Recognition of Elongin-B by an antibody Fv

The surface of Elongin-B covered by this antibody spans helices, strands and loops, mixing charged side chains with aromatic and aliphatic ones. All structures and binding effects described here came from computation rather than measurement.

Target: MTQSYQDVFLMIRRHKTTIFTDAKESSTVFELKRIVEGILKRPPDEQRLYKDKQLLDEDGKTLGECGFTSQTARPQAPATVVLDLYS

Starting Fv: VH: EVQLQQSGGELAKPGASVKMSCKSSGYTFTYYRMHWAKQAAGAGLEWIGYINPRNGAAAYNAAFKGKATLAADKSSSTAYMAAAALTSEDSAVYYCARLSMSRMKYWGQGTTLTVSS VL: DVLMTQAPLTLPVSLGDQASISCRSSQAVLDIFGISFLEWYLQKPGQSPALLIYKASNRASGVPDRFSGSGSGTDFTLKISRVEAEDLGVYYCFQNFNEIFTFGGGTKLEIK

Modelled complex:
């Protein structure tokens, strides 16, 4: 049986910065924060991530549980994640 | 089911040290900070600080710097709080808790520390 | 650190009364979308604290609708429309906006 984790394509935005990345629907919010850490060198504890102006406040929740789906977060039309960082 | 199980009560003499534990189950220990709070008899809750079990980073309320030391052991999913140079002012119930920005909150049952003269 | 100041420290009531507890923060606890990261807890005697309200005004699961939270930024209020015996205990406001979290000093709700 071929296991297919559905990919979600994300546009992570903060100020003038835009990061395009992909993840799995099964990835957690914490794992997305780790991707951001790898790019921006800011640890997950300094990050707030938002979908539709709603804080993603459960690090263990999957992106799919947060409402990111492969149908709505596509390569040509990625879903937006807003990033805020503690100063 | 998420559970935070704290170690049993402690009786200590002034000047001694104590180390209490908070064993977690039902979630991925390294994904969440573990917070600690103090509640002396007849007093309110005071936030002590947190430990990040993934990397050992900690932050403290200024009032507890030099008094409390937080640690975590990933292999046993256990957080620890140590306190040194105990005085009667350290007598309190101490809680561990998962209190991050998540609305899902979990509290340990508390560990009572009594420092007697 | 963000100081959280509650008033009153002790609130004597009769059952059925309305109760109101205030909480003020020394700094705004607002995110970039204007969401206030202010929580209310009730601690009943001999128990760990229990979450009542999160994000200033949202009731936690299982919390009766006689509890309401209001306010934004620095000035917050918890109201109980009709106090019942099960509501007695100590109420804390709590900010979880900054890296360093802080509790208010507590308000003991008790029978006159």

The prefixes H: and L: mark the antibody's heavy and light chains, and unprefixed residues are the target's. Numbering is sequential along each chain.

1. The first design changed Y to D at position H:31, where tyrosine had rested against F30. It came out ahead of the start in the prediction and became the running best. Aspartate kept that contact and added a salt bridge to R34, the likely source of the gain.

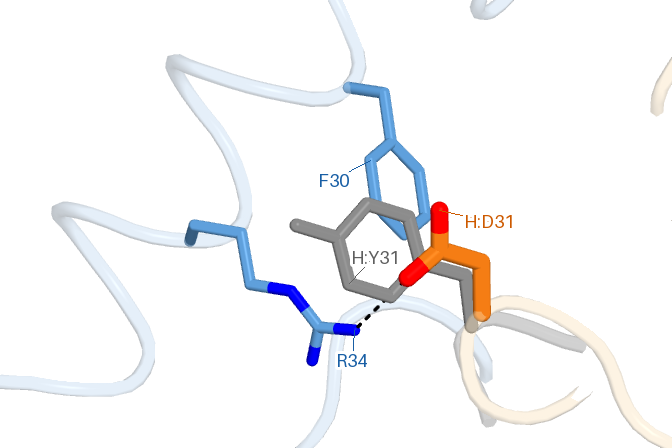
Y to D at H:31 beside F30 and R34, with the old side chain gray, the new orange and target residues blue. In every panel, a dashed line is a polar contact in that particular model; only those that persist from model to model count as bonds in the text.

2. I to R at position L:32 replaced an isoleucine lying against D84. The edit was predicted to be neutral and was dropped. Arginine formed a salt bridge with D84, perhaps only repaying the cost of drawing both charges out of water.

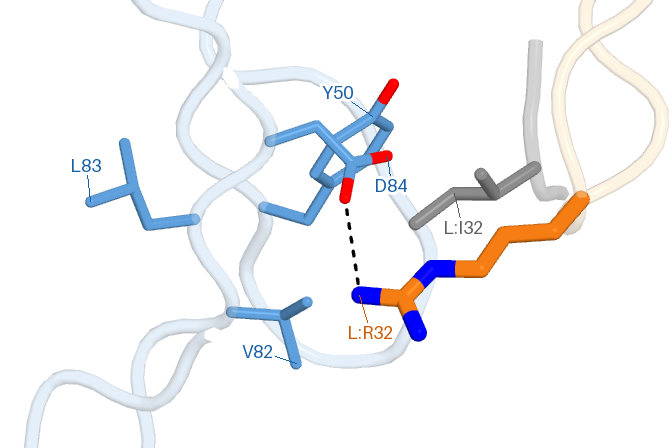
I to R at L:32, with Y50, V82 and D84.

3. R to S at position H:54 removed an arginine that paired with E37 but lay near the positive R34. Predicted binding was about the same, and the running best stood. Serine made no lasting contact, so lost attraction and relieved repulsion may have cancelled.

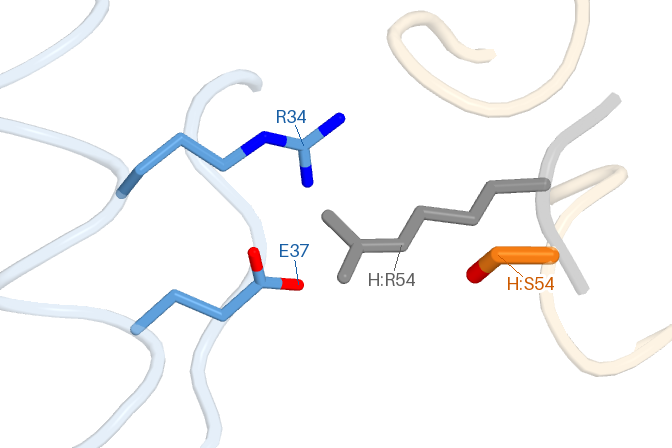
R to S at H:54, with R34 and E37.

4. This design combined R to Y at position H:33, R to T at H:54 and D to N at L:31. The old residues had engaged D45, E37 and Y50, respectively. It came out level in the prediction and was set aside. Tyrosine reached P43, D45 and E46, threonine lost touch with the target, and asparagine still hydrogen-bonded to Y50. Gains possibly offset losses.

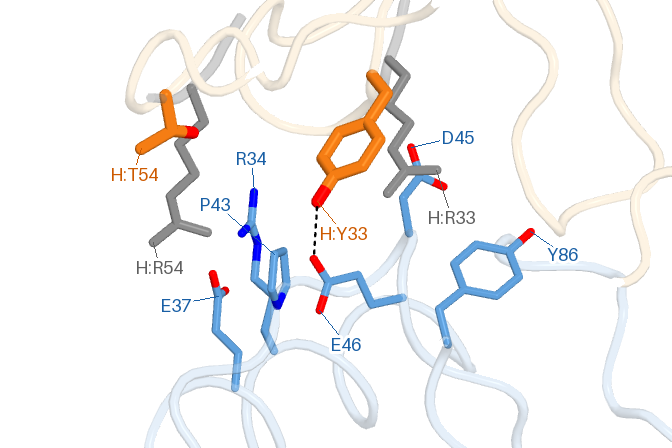
R to Y at H:33 and R to T at H:54, with R34, E37, D45 and E46.

5. F to L at position L:97 replaced a residue that met R48 through both packing and a backbone hydrogen bond. The edit was predicted to strengthen binding and was kept. Leucine retained only the hydrogen bond, while H:S102 settled against D57. A smaller nonpolar side chain may have let neighboring loops seat better.

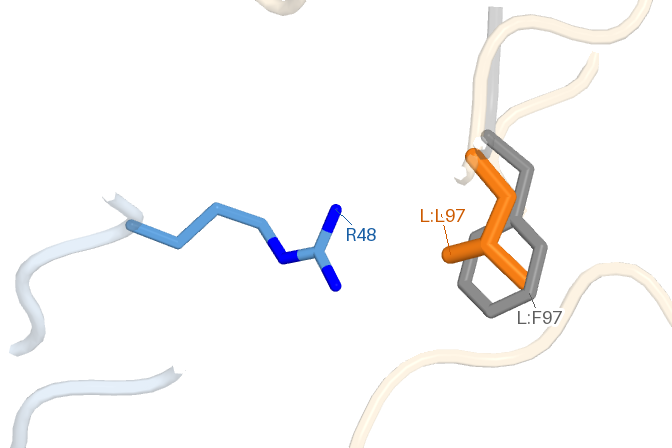
F to L at L:97, with R48.

6. D to R at position H:31 reversed the charge touching F30 and R34. The result was a poorer predicted binder, so aspartate stayed. Arginine paired with E65 instead, and the adjacent H:Y32 lost F30 and D59. Repulsion from R34 plausibly disturbed the loop.

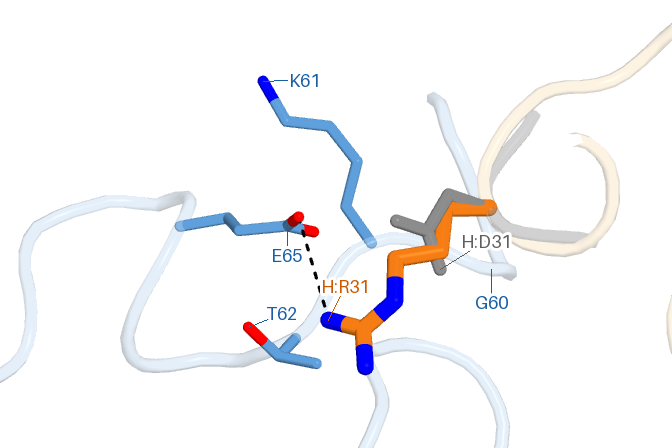
D to R at H:31, with K61, T62 and E65.

7. The next design changed N to R at position H:52, M to S at H:101 and S to H at H:102. Asparagine had grazed P43, methionine had lain against R48 and Y86, and serine had contacted D57. Together the edits were predicted to be beneficial, and all entered the running best. H:R52 paired with E46, H:S101 skimmed D57, and H:H102 covered L55 and D57. In addition, H:R54 gained a salt bridge to D45, and L:N98 a hydrogen bond to R48. Better charge matching probably helped, though no edit could be credited alone.

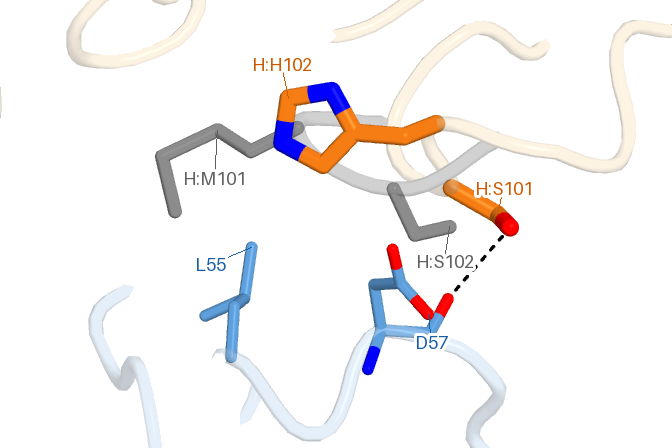
M to S at H:101 and S to H at H:102, with L55 and D57.

8. D to E at position H:31 came with I to L at L:32 and L to F at L:97. Aspartate had engaged F30 and R34, isoleucine Y50 and D84, and leucine had brushed R48. The design came out far behind in the prediction and was discarded. No reliable binding arrangement emerged, so contacts could not explain why such conservative edits cost so much.

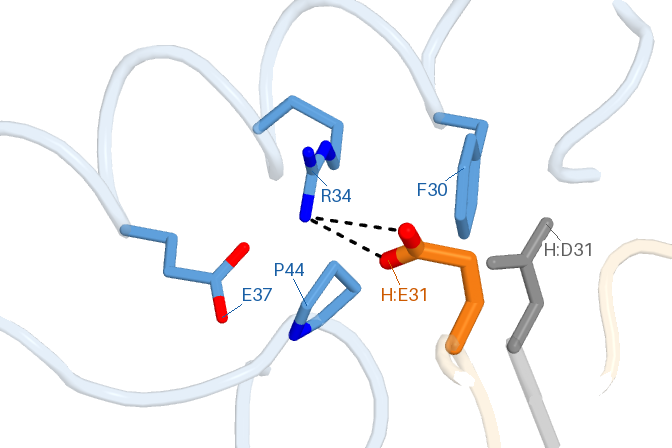
D to E at H:31, with F30, R34 and E37.

9. I to R at position L:32 was tried again, with isoleucine now touching Y50 as well as D84. This time it was predicted to weaken binding greatly, and isoleucine stayed. Arginine again paired with D84, but the Y50 packing disappeared, as did the links from H:R54 to D45 and L:N98 to R48. The edit's cost apparently depended on the surrounding interface.

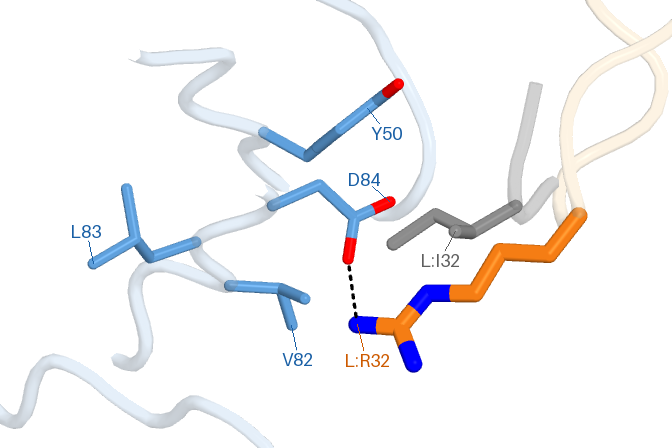
I to R at L:32, with Y50, V82 and D84.

10. L to S at position L:97 replaced the leucine that only brushed R48. Predicted to be strongly deleterious, the edit was rejected. Serine made a backbone hydrogen bond to R48, but L:N98 lost its bond there, and H:R54 left P43 and D45 for the vicinity of R34. Leucine's nonpolar bulk may have supported the interface indirectly.

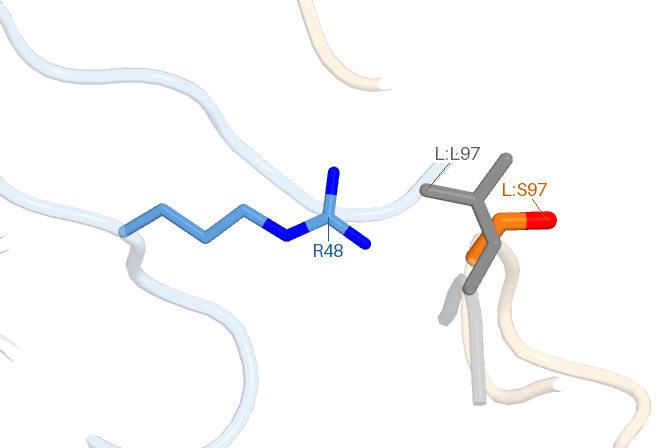
L to S at L:97, with R48.

11. Y to H at position H:32 was joined by I to S at L:35 and F to Q at L:37. Tyrosine had contacted F30 and D59, isoleucine had skimmed Y50, K53 and L55, and phenylalanine had covered R48 and L55. The design was a much poorer predicted binder and was dropped. None of the new residues held a steady contact, and the antibody shifted on the target, probably reflecting the combined loss of packing.

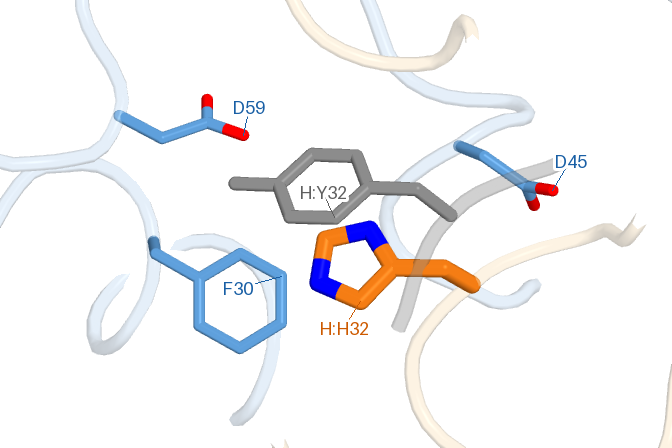
Y to H at H:32, with F30, D45 and D59.

12. This design changed R to Y at position H:54, D to T at L:31 and F to D at L:37. Arginine had engaged P43 and D45, aspartate Y50, and phenylalanine R48 and L55. It fell far behind in the prediction, leaving the running best unchanged. The antibody could not be placed with confidence. Putting a charge beside the nonpolar L55 was one possible cause.

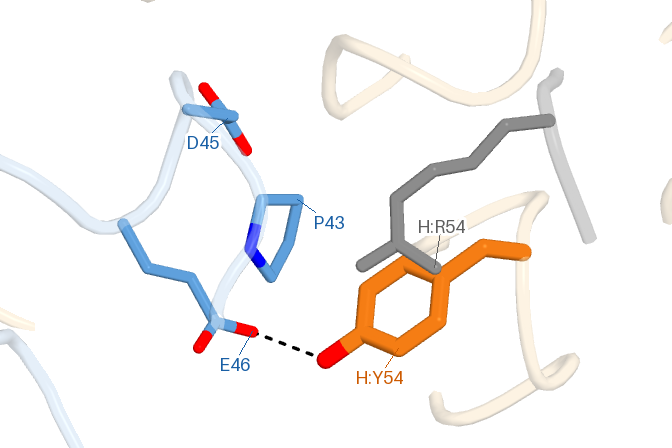
R to Y at H:54, with P43, D45 and E46.

13. I to N at position L:35 altered a residue in light contact with Y50, K53 and L55. The predicted effect was neutral, and isoleucine was retained. Asparagine still grazed Y50 and K53, suggesting that little rested on this side chain.

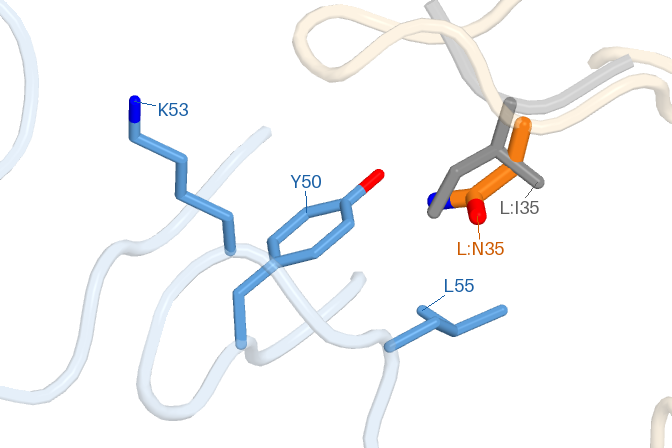
I to N at L:35, with Y50, K53 and L55.

14. L to F at position H:99 enlarged a residue with no lasting target contact. The design was a better predicted binder and became the running best. Phenylalanine reached Y86, and H:R52 closed on P43. The new aromatic packing seemingly outweighed the polar bonds lost from H:Y32 to D59 and from H:R33 to D45.

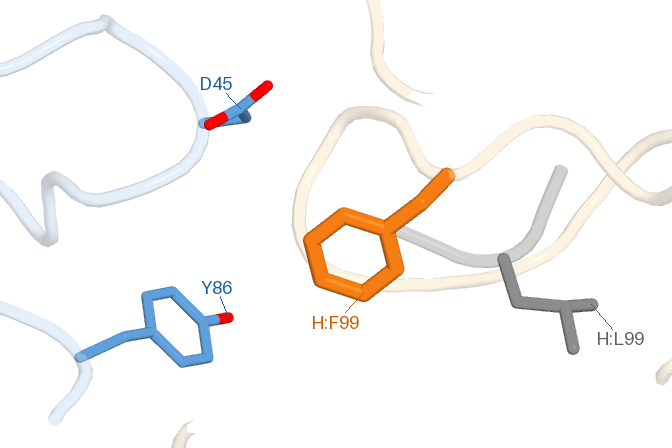
L to F at H:99, with D45 and Y86.

15. R to K at position H:33 exchanged the basic residue lying against D45. The edit was predicted to weaken binding and was not kept. Lysine still touched D45 and added a backbone hydrogen bond, while H:R54 lost its packing against R34. These contacts did not clearly explain the decline.

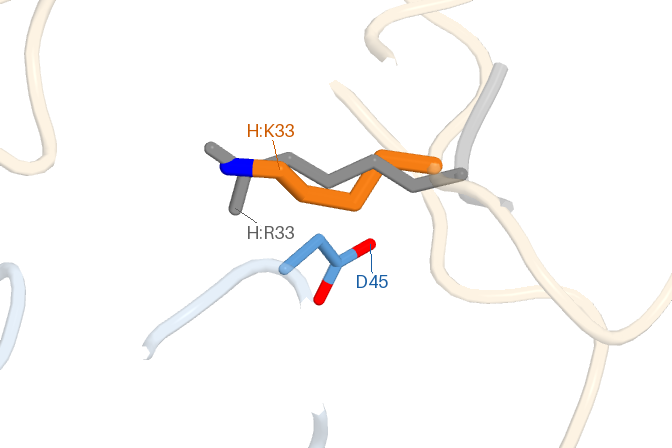
R to K at H:33, with D45.

16. R to G at position H:33 accompanied D to S at L:31 and I to P at L:32. Arginine had touched D45, aspartate Y50, and isoleucine both Y50 and D84. The combination was predicted to be deleterious and was set aside. Glycine hydrogen-bonded to D45 through the backbone, serine bonded to Y50, and proline met D84. Reduced packing on D45 and Y50 was a plausible cause.

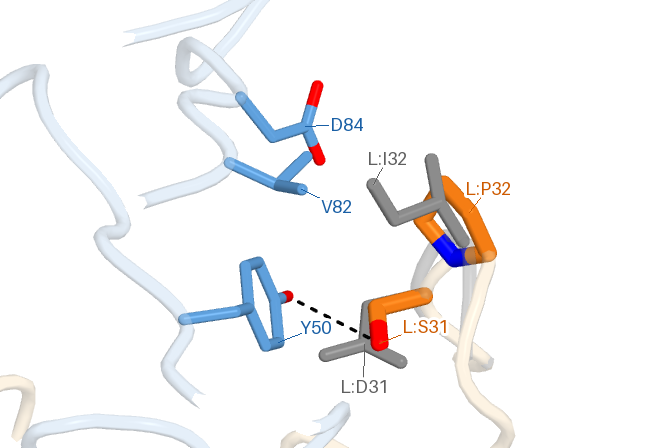
I to P at L:32 and D to S at L:31, with Y50, V82 and D84.

17. L to Q at position L:97 replaced a leucine that by then made a backbone hydrogen bond to R48. The design came out behind in the prediction, so leucine remained. Glutamine only grazed R48 and Y86, and H:F99 lost its hold on Y86. As with serine, a polar residue here seemed to unsettle other contacts.

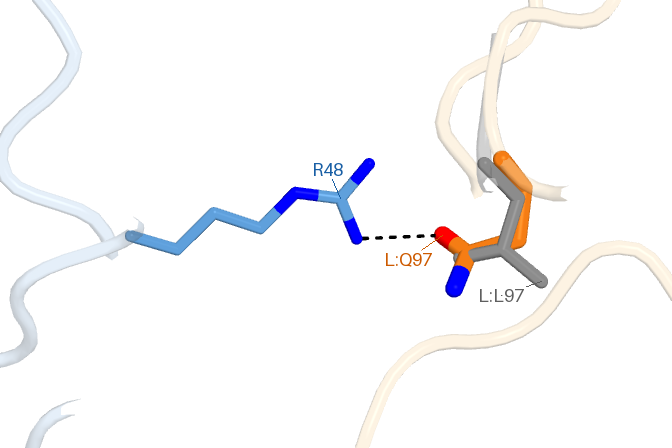
L to Q at L:97, with R48.

Design 14 was the best overall, a far better predicted binder than the start, with a confidently modelled interface. Its accumulated edits gave H:D31, H:R52, H:F99, H:S101, H:H102 and L:L97.

Final Fv: VH: EVQLQQSGGELAKPGASVKMSCKSSGYTFTDYRMHWAKQAAGAGLEWIGYIRPRNGAAAYNAAFKGKATLAADKSSSTAYMAAAALTSEDSAVYYCARFSSHRMKYWGQGTTLTVSS VL: DVLMTQAPLTLPVSLGDQASISCRSSQAVLDIFGISFLEWYLQKPGQSPALLIYKASNRASGVPDRFSGSGSGTDFTLKISRVEAEDLGVYYCFQNLNEIFTFGGGTKLEIK

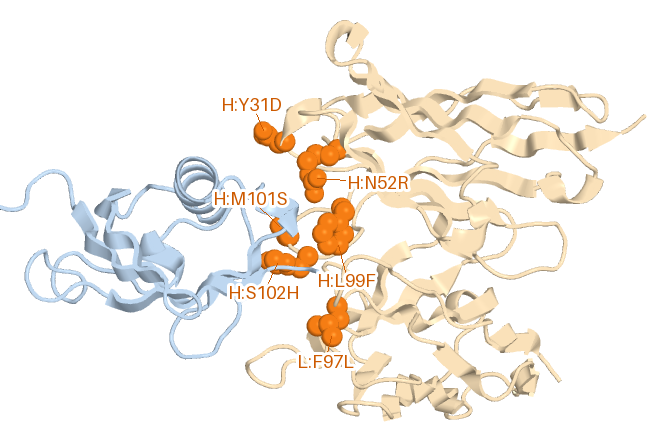
The final complex, with Elongin-B pale blue, the antibody pale orange and side chains that differ from the start as orange spheres.

The predictions favored matched charges: aspartate at H:31 facing R34, and basic residues facing the target's acids. H:R52, introduced within a group of edits, met D45 and E46, while the untested H:R103 and H:K105 paired with E58, and L:K55 with D57. At H:33, arginine was preferred to lysine beside D45.

They also favored broad packing, with phenylalanine at H:99 against Y86, isoleucine at L:32 against Y50 and D84, and a medium-sized nonpolar leucine at L:97 beside R48. The rings of H:Y32 on F30 and of L:F37 and H:H102 on R48 and L55 appeared useful, though they were edited only in combinations. The changes to avoid were positive charge at H:31 or L:32, polar side chains at L:97, and stripping several packing residues at once. A new salt bridge or hydrogen bond gave no assurance of better predicted binding when neighboring contacts were lost with it.